# A helical minibinder against a bacterial DUF4280 domain-containing protein

A tryptophan set in a loop is the most distinctive residue of the binding site on this target, a bacterial DUF4280 domain-containing protein. The rest of the site is also mostly loop, with prolines and aliphatic side chains among serines and threonines. A 63-residue minibinder lays two helices across it.

Target sequence: MANLVCSGASMSCSYGTATSSLVILPTNEVNADSMPAATVNDYIPLVNIMTFGECSSTTNPAVIAATAAASGVQTPAPCVPSTVTPWSPGIADVAINGMSALDDGSTCDCLWAGSISFSDAGEEDVDIA

Starting binder: RPPLTEEDKALFERYFPIAITLLQIAYEMKGADAIARQIARIREMKAKRRDEMMVAFRDNMNQ

The predicted pose of the binder on its target:
């Protein structure tokens, strides 16, 4: 069973070199916990989803430009996620402000072919019997 | 981790032009409304943070 995702959950990108932490804006005061809960709509580049270090995707225009500047030697570029679709699938029967809640089994795709997923090392302290 | 740290804000400002450029390139290739929506959301955040900075500056001048 998947766990609910809150601000600070650890993520990785299939073309990235480092993990990143999901950032949820504090406008979700309705959950009055120490950490705001996430929804599938929390996928804004550089607001919710930060950098994964360097990107090695050869479809990424920044990688293409870096490679061209290196005389054709494949060269990574700084990761700037290009996420344009919500996290999927989310939790269909749990909603926050009309948006599906986000679980750690959901993924989000970067336009440059990266698949963004939550790490198996989630730090939820919720005791499920 | 606390949400929206100063490091997060600095990263946003540093990479904002790159994020917009990449999404604009994608929009030229695909024309999808989903791409335009994300461009608008990021631009809205940029404007919001600029407005917050201007309010903070004015408040400090009043002190």
């Amino acid at each position: 069973m998947a766990n609910l995702v809150c601000s600070g959950a650890s993520m990785s990108c299939s073309y990235g070199t480092a993990t990143s932490s999901l950032v949820i804006l504090p406008t979700n005061e309705v959950n009055a916990d120490s950490m705001p809960a996430a929804t599938v709509n929390d996928y804004i580049p550089l607001v919710n989803i930060m950098t994964f270090g360097e990107c090695s995707s050869t479809t990424n225009p920044a990688v293409i430009a870096a490679t061209a500047a290196a005389s054709g030697v494949q060269t990574p570029a700084p990761c700037v996620p290009s996420t344009v679709t919500p996290w999927s699938p989310g939790i269909a029967d749990v909603a926050i402000n009309g948006m599906s809640a986000l679980d750690d089994g959901s993924t989000c795709d970067c336009l440059w072919a990266g698949s963004i997923s939550f790490s198996d090392a989630g730090e939820e302290d919720v005791d499920i019997a | 981790r606390p949400p929206l740290t100063e490091e997060d804000k600095a990263l946003f400002e540093r990479y904002f032009p790159i994020a917009i450029t990449l999404l604009q390139i994608a929009y030229e290739m695909k024309g999808a409304d989903a791409i335009a929506r994300q461009i608008a959301r990021i631009r809205e955040m940029k404007a919001k943070r600029r407005d917050e900075m201007m309010v903070a500056f004015r408040d400090n001048m009043n002190q």

All structures and binding outcomes here are computed predictions, not measurements. Each design is made from the baseline, the best design so far, and is compared with it.

Design 1. I25M and M45F alter binder Ile25, which rests on target Pro61 from the first helix, and Met45, which rests on target Val47 from the second. If both are introduced, the predicted verdict for binding is little change, and the baseline stays. Met25 still meets Pro61, and Phe45 adds target Leu25 to Val47, while binder Ala26 and Ile35 part from target Trp112 and Leu111. Both positions appear to accept another hydrophobic side chain.

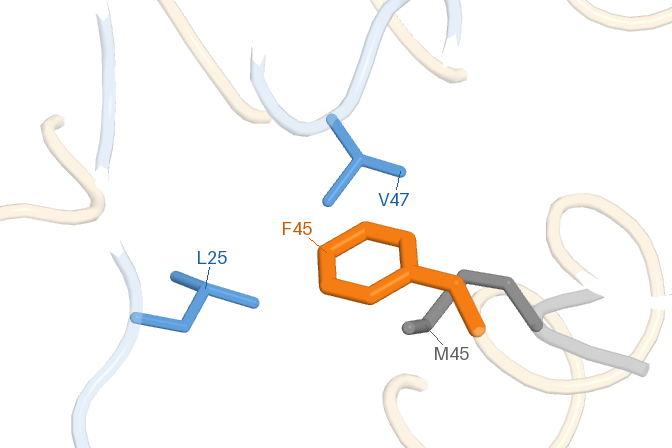
M45F beside target Leu25 and Val47, with the old side chain gray, the new one orange and target residues blue. The close-ups each come from a single predicted structure, whose polar contacts are dashed; only those that persist from model to model count as bonds in the text.

Design 2. I42V shortens the side chain lying against target Pro45, and M45K puts a charge where methionine meets target Val47. Predicted affinity falls far below the baseline, and the pair is dropped. The binder cannot be placed reliably, so its new contacts are unknown. Lysine may suit the nonpolar surface poorly and valine may leave a gap, but the effects cannot be separated.

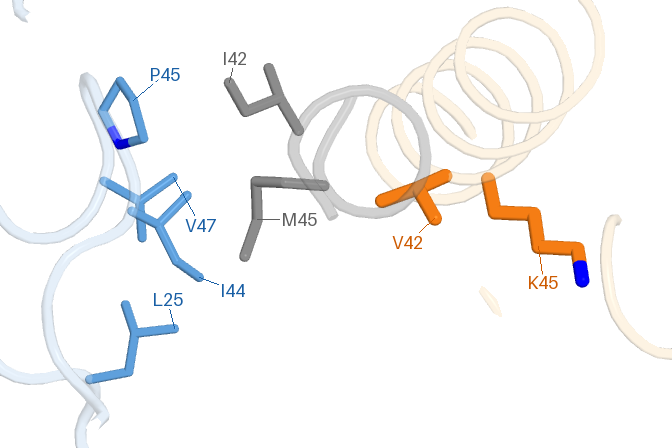
I42V and M45K laid onto the baseline pose, near target Leu25, Ile44, Pro45 and Val47.

Design 3. L22E replaces a leucine touching target Pro61 and Trp112. Q38F replaces a glutamine that hydrogen-bonds to the backbone of target Tyr43 and Thr83 and lies against Val84. The model says the pair greatly weakens the interface, and it yields no dependable pose. Either mutation could be responsible: a carboxylate is costly to bury against nonpolar rings, and phenylalanine cannot make the hydrogen bonds of an amide.

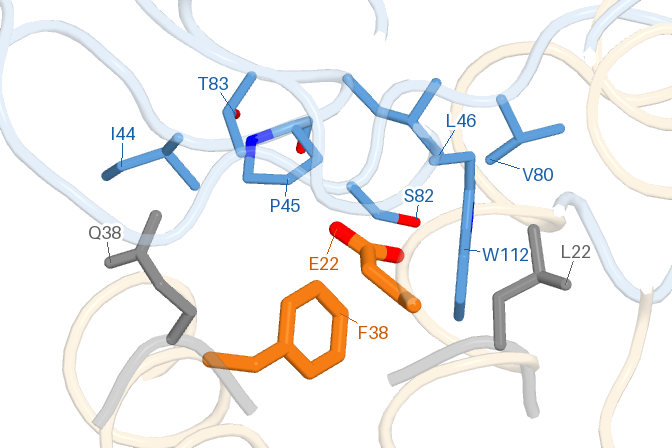
Q38F and L22E laid onto the baseline pose, with target residues including Ile44, Pro45, Val80, Thr83 and Trp112.

Design 4. D33E and R49H change two second-helix residues that have no steady contact with the target. By prediction, they probably leave the binder holding the target much more tightly, and this design becomes the baseline. Glu33 stays clear of the target and His49 only grazes target Leu25. Elsewhere, binder Phe16, Glu52 and Met53 gain contacts with target Leu46, Leu25 and Val47, respectively, while binder Leu4 leaves target Leu25 and binder Asp8 and Leu11 leave target Met50. The binder may be settling differently, but the mutated residues' own contacts do not explain so large a gain.

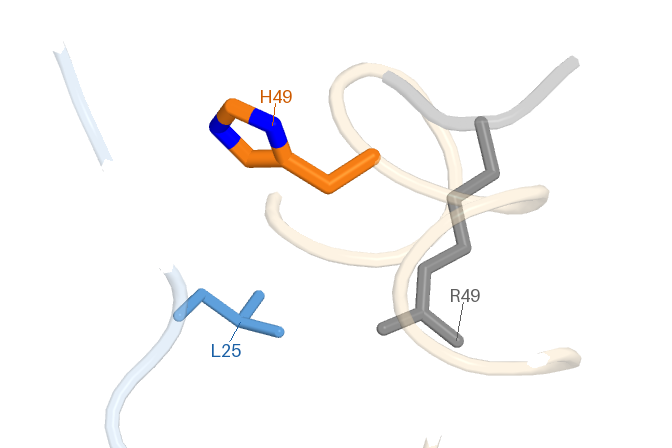
R49H beside target Leu25.

Design 5. P17E replaces a first-helix proline with no steady target contact. N60H replaces an asparagine that hydrogen-bonds to target Ser20 and the Ser21 backbone and touches Met50. In the model, the variant looks like neither a better nor a worse binder than the baseline, and it is not kept. Glu17 remains out of contact. His60 lies against target Ser20 and Met50 and bonds to the Thr51 backbone, perhaps an even exchange of polar contacts.

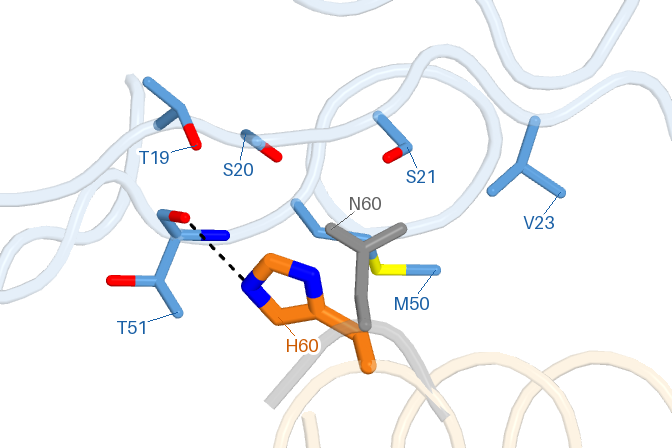
N60H among target Thr19, Ser20, Ser21, Val23, Met50 and Thr51.

Design 6. I25F enlarges the residue on target Pro61, and Q63S changes the binder's last residue, which has no lasting target contact. Predicted recognition of the target is intact but no better, so the baseline stands. Phe25 keeps Pro61 and Ser63 stays free. As in design 1, binder Ala26 and Ile35 lose target Trp112 and Leu111, which suggests that these particular contacts are dispensable.

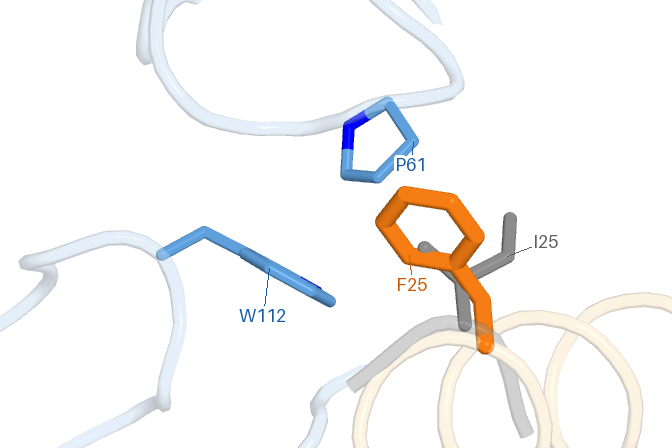
I25F beside target Pro61 and Trp112.

Design 7. L22F and L23H change neighboring leucines, the first on target Pro61 and Trp112, the second on target Ser82. If they are introduced, the computed verdict is impaired binding. Phe22 keeps the old partners and adds target Asn60, Ala62 and Val80, while His23 adds target Pro45. Wider contact need not mean a better fit: the phenyl ring may crowd the site, or the polar imidazole may be buried without a partner.

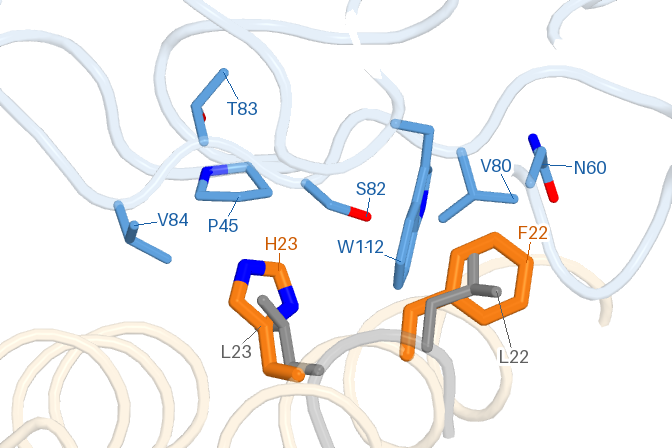
L22F and L23H with target residues including Pro45, Asn60, Val80, Ser82 and Trp112.

Design 8. Q38H and N60V replace two binder amides, one bonded to the backbone of target Tyr43 and Thr83, the other to target Ser20 and Ser21. Modelled affinity drops sharply relative to the baseline. His38 bonds to Tyr43 but lacks the backbone bonds, and Val60 merely rests on target Ser20 and Met50. Binder Arg41 also loses its bond to Tyr43. Losing polar anchors at two separate places is a plausible cause.

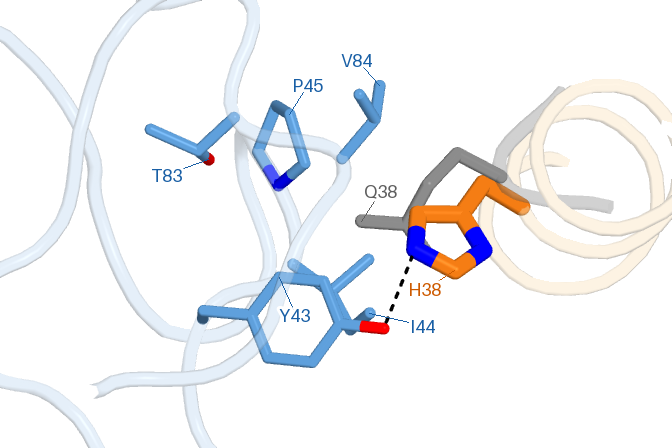
Q38H among target Tyr43, Ile44, Pro45, Thr83 and Val84.

Design 9. A19S adds a hydroxyl to the alanine against target Leu46, and L23F puts a ring in place of the leucine on target Ser82. According to the model, the interface is severely weakened. No trustworthy bound arrangement emerges, so any explanation is tentative: serine may be too polar beside Leu46, or phenylalanine too bulky and rigid beside Ser82.

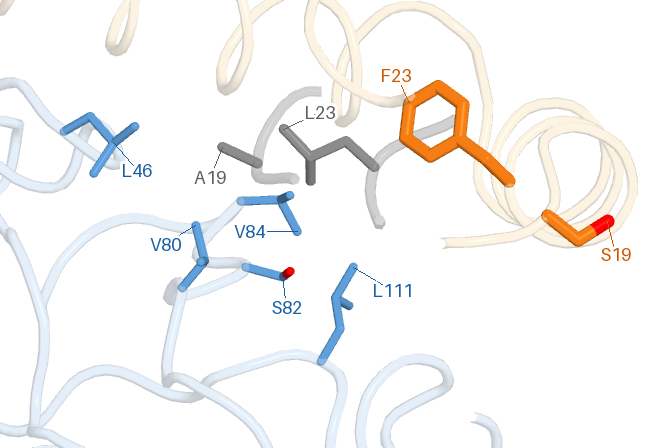
L23F and A19S laid onto the baseline pose, near target Leu46, Val80, Ser82, Val84 and Leu111.

Design 10. I18M changes the residue on target Val80, and A32S a loop residue with no regular target contact. The binder is expected to hold the target about as tightly as before, and neither mutation is retained. Met18 still covers Val80 and Ser32 stays out of contact. A flexible hydrophobic chain seems to serve here as well as a branched one.

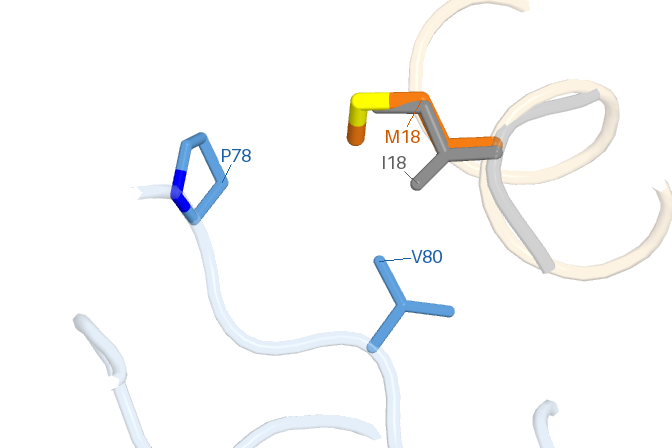
I18M beside target Pro78 and Val80.

Design 11. L23M replaces the leucine on target Ser82, and A26Q lengthens the small residue against target Trp112. The modelled variant looks like a worse binder than the baseline. Met23 trades Ser82 for target Pro45 and Val84. Gln26 touches Trp112 and target Leu111, which binder Ile35 no longer reaches. Methionine may fit less well than leucine, or the amide may be poorly suited to these nonpolar neighbors.

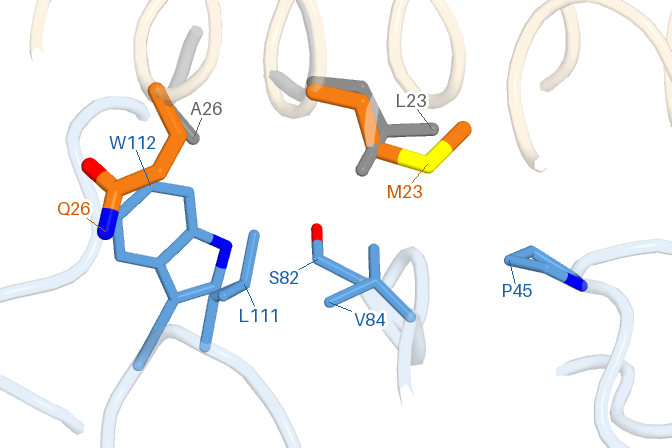
L23M and A26Q with target Pro45, Ser82, Val84, Leu111 and Trp112.

Design 12. F57V removes a ring spanning target Leu46, Met50 and Thr51, and Q63D makes the free terminal residue acidic. In this variant, predicted recognition of the target is much poorer. Val57 reaches only Met50, Asp63 has no steady partner, and among other shifts binder Asn60 loses its bond to target Ser20. Lost aromatic packing is the likelier cause, although the added charge may contribute.

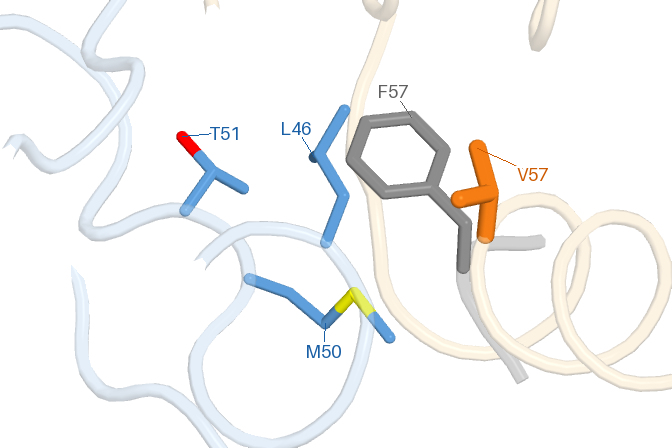
F57V beside target Leu46, Met50 and Thr51.

Design 13. A19L enlarges the residue on target Leu46, and M53L replaces a methionine on target Leu46 and Val47. With both introduced, the predicted verdict is essentially no change, and the baseline remains. Leu19 extends to target Pro45 and Val80, while Leu53 sits on target Leu25 and Val47. Binder Gln38 loses its hold on target Tyr43, backbone bond included, so gains and losses may cancel.

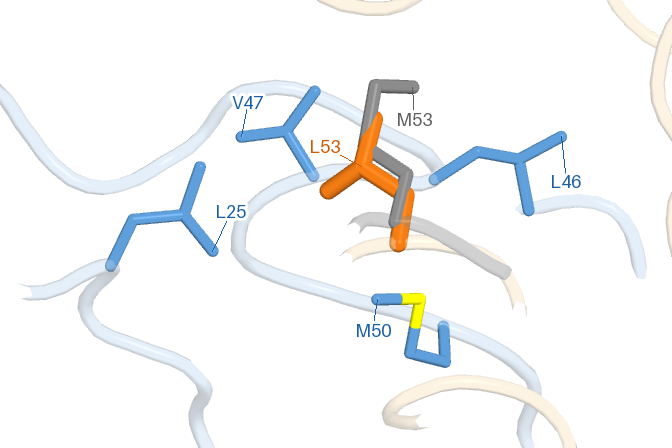
M53L among target Leu25, Leu46, Val47 and Met50.

Design 14. Q38R replaces the glutamine bonded to the backbone of target Tyr43 and Thr83, and I42M the isoleucine on target Pro45. Computed affinity is decreased relative to the baseline. Met42 keeps Pro45. Arg38 bonds to Tyr43 and lies along target Ile44 and Pro45, but gives up the backbone bonds and target Val84. As with histidine in design 8, another polar side chain seems unable to reproduce the geometry of glutamine.

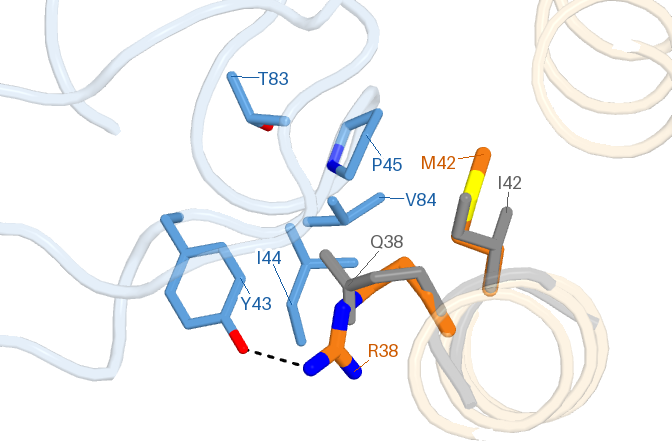
Q38R and I42M with target Tyr43, Ile44, Pro45, Thr83 and Val84.

Design 15. I42E puts an acid where isoleucine meets target Pro45, and N60L replaces the amide bonded to target Ser20 and Ser21. The model reports a far weaker interface, with no pose reliable enough to show contacts. A charge against proline is probably unfavorable, and leucine has no side-chain hydrogen bonds to offer; either or both may matter.

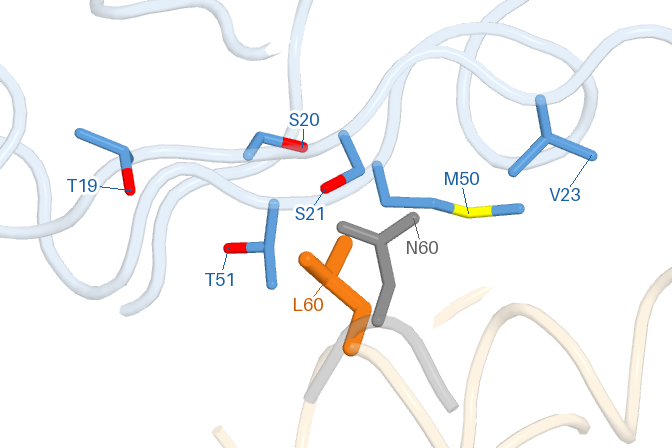
N60L with target Thr19, Ser20, Ser21, Val23, Met50 and Thr51.

Design 16. I42M and N60H change the same isoleucine on target Pro45 and the same asparagine at target Ser20 and Ser21. The prediction is that they probably leave the binder gripping more tightly, and this design becomes the baseline. Met42 stays on Pro45. His60 lies against target Ser20, Met50 and Thr51, bonding to both the backbone and the side chain of Thr51. Binder Tyr15, Leu22 and Gln38 gain target Thr51, Val80 and Ile44, respectively, while binder Phe57 and Met61 lose target Met50 and Thr51. Neither mutation brought a gain with other partners in designs 5 and 14, so the benefit may depend on the combination, perhaps through fuller engagement of Thr51.

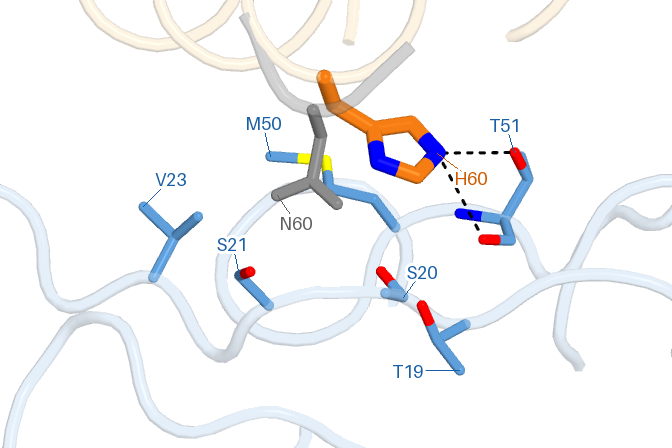
N60H beside target Thr19, Ser20, Ser21, Val23, Met50 and Thr51.

Design 17. Y15Q removes a ring lying on target Thr51 and Val80, and I35V trims the residue on target Val84 and Leu111. Modelled recognition of the target is poorer. Gln15 only brushes target Leu46 and Val80, Val35 keeps just Val84, and binder Ile18 slips off Val80. Since the Leu111 contact was lost without evident cost in earlier designs, the missing tyrosine ring is the more likely cause.

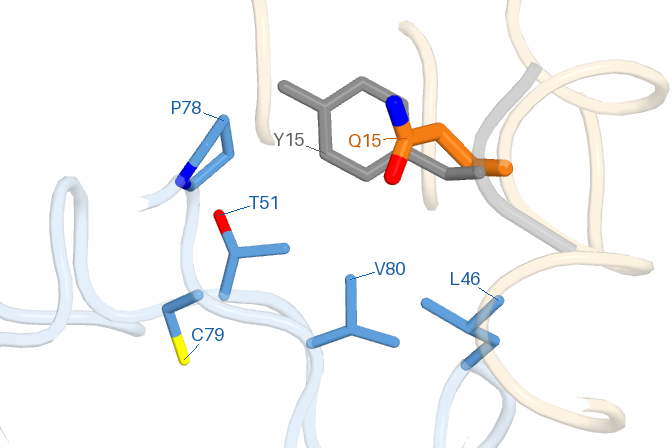
Y15Q among target Leu46, Thr51, Pro78, Cys79 and Val80.

The best design overall is design 16, which carries D33E, I42M, R49H and N60H. It is predicted to bind far better than the starting binder, and its interface is modelled with confidence.

Final binder: RPPLTEEDKALFERYFPIAITLLQIAYEMKGAEAIARQIARMREMKAKHRDEMMVAFRDHMNQ

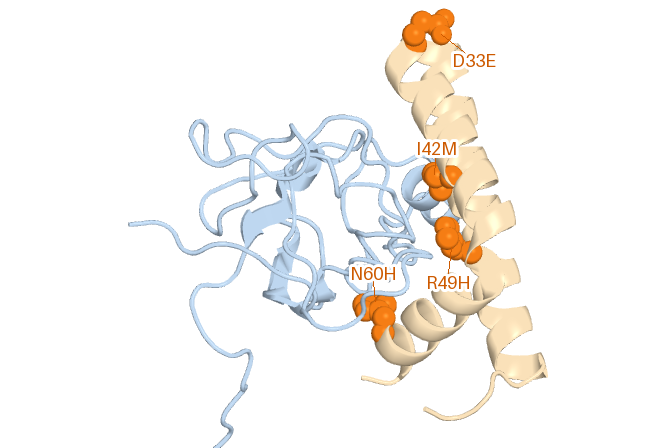
The whole final complex, with the target pale blue, the binder pale orange and the side chains changed by D33E, I42M, R49H and N60H as orange spheres.

The predictions favor a broad hydrophobic face with a few well-placed hydrogen bonds, although the paired mutations make each single-position preference an inference. On the binder's first helix, they favor an aromatic ring at 15 over target Thr51 and Val80, leucine at 22 against target Pro61, Val80 and Trp112, leucine at 23 by target Ser82, and a small residue at 26. Binder positions 18, 19 and 25 tolerate other hydrophobic side chains, as do 45 and 53.

On the second helix, they favor glutamine at 38 to reach the backbone of target Tyr43 and Thr83, and phenylalanine at 57 over target Leu46. Methionine at 42 on target Pro45 is favored together with histidine at 60 bonded to target Thr51. Glu33 and His49 are likewise favored as a pair, for reasons the contacts leave unclear. The predictions argue against charge at binder positions 22, 42 and 45, polar replacements at 15, 19 and 26, rings at 22 and 23, aliphatic residues at 60, and giving up Gln38 or Phe57.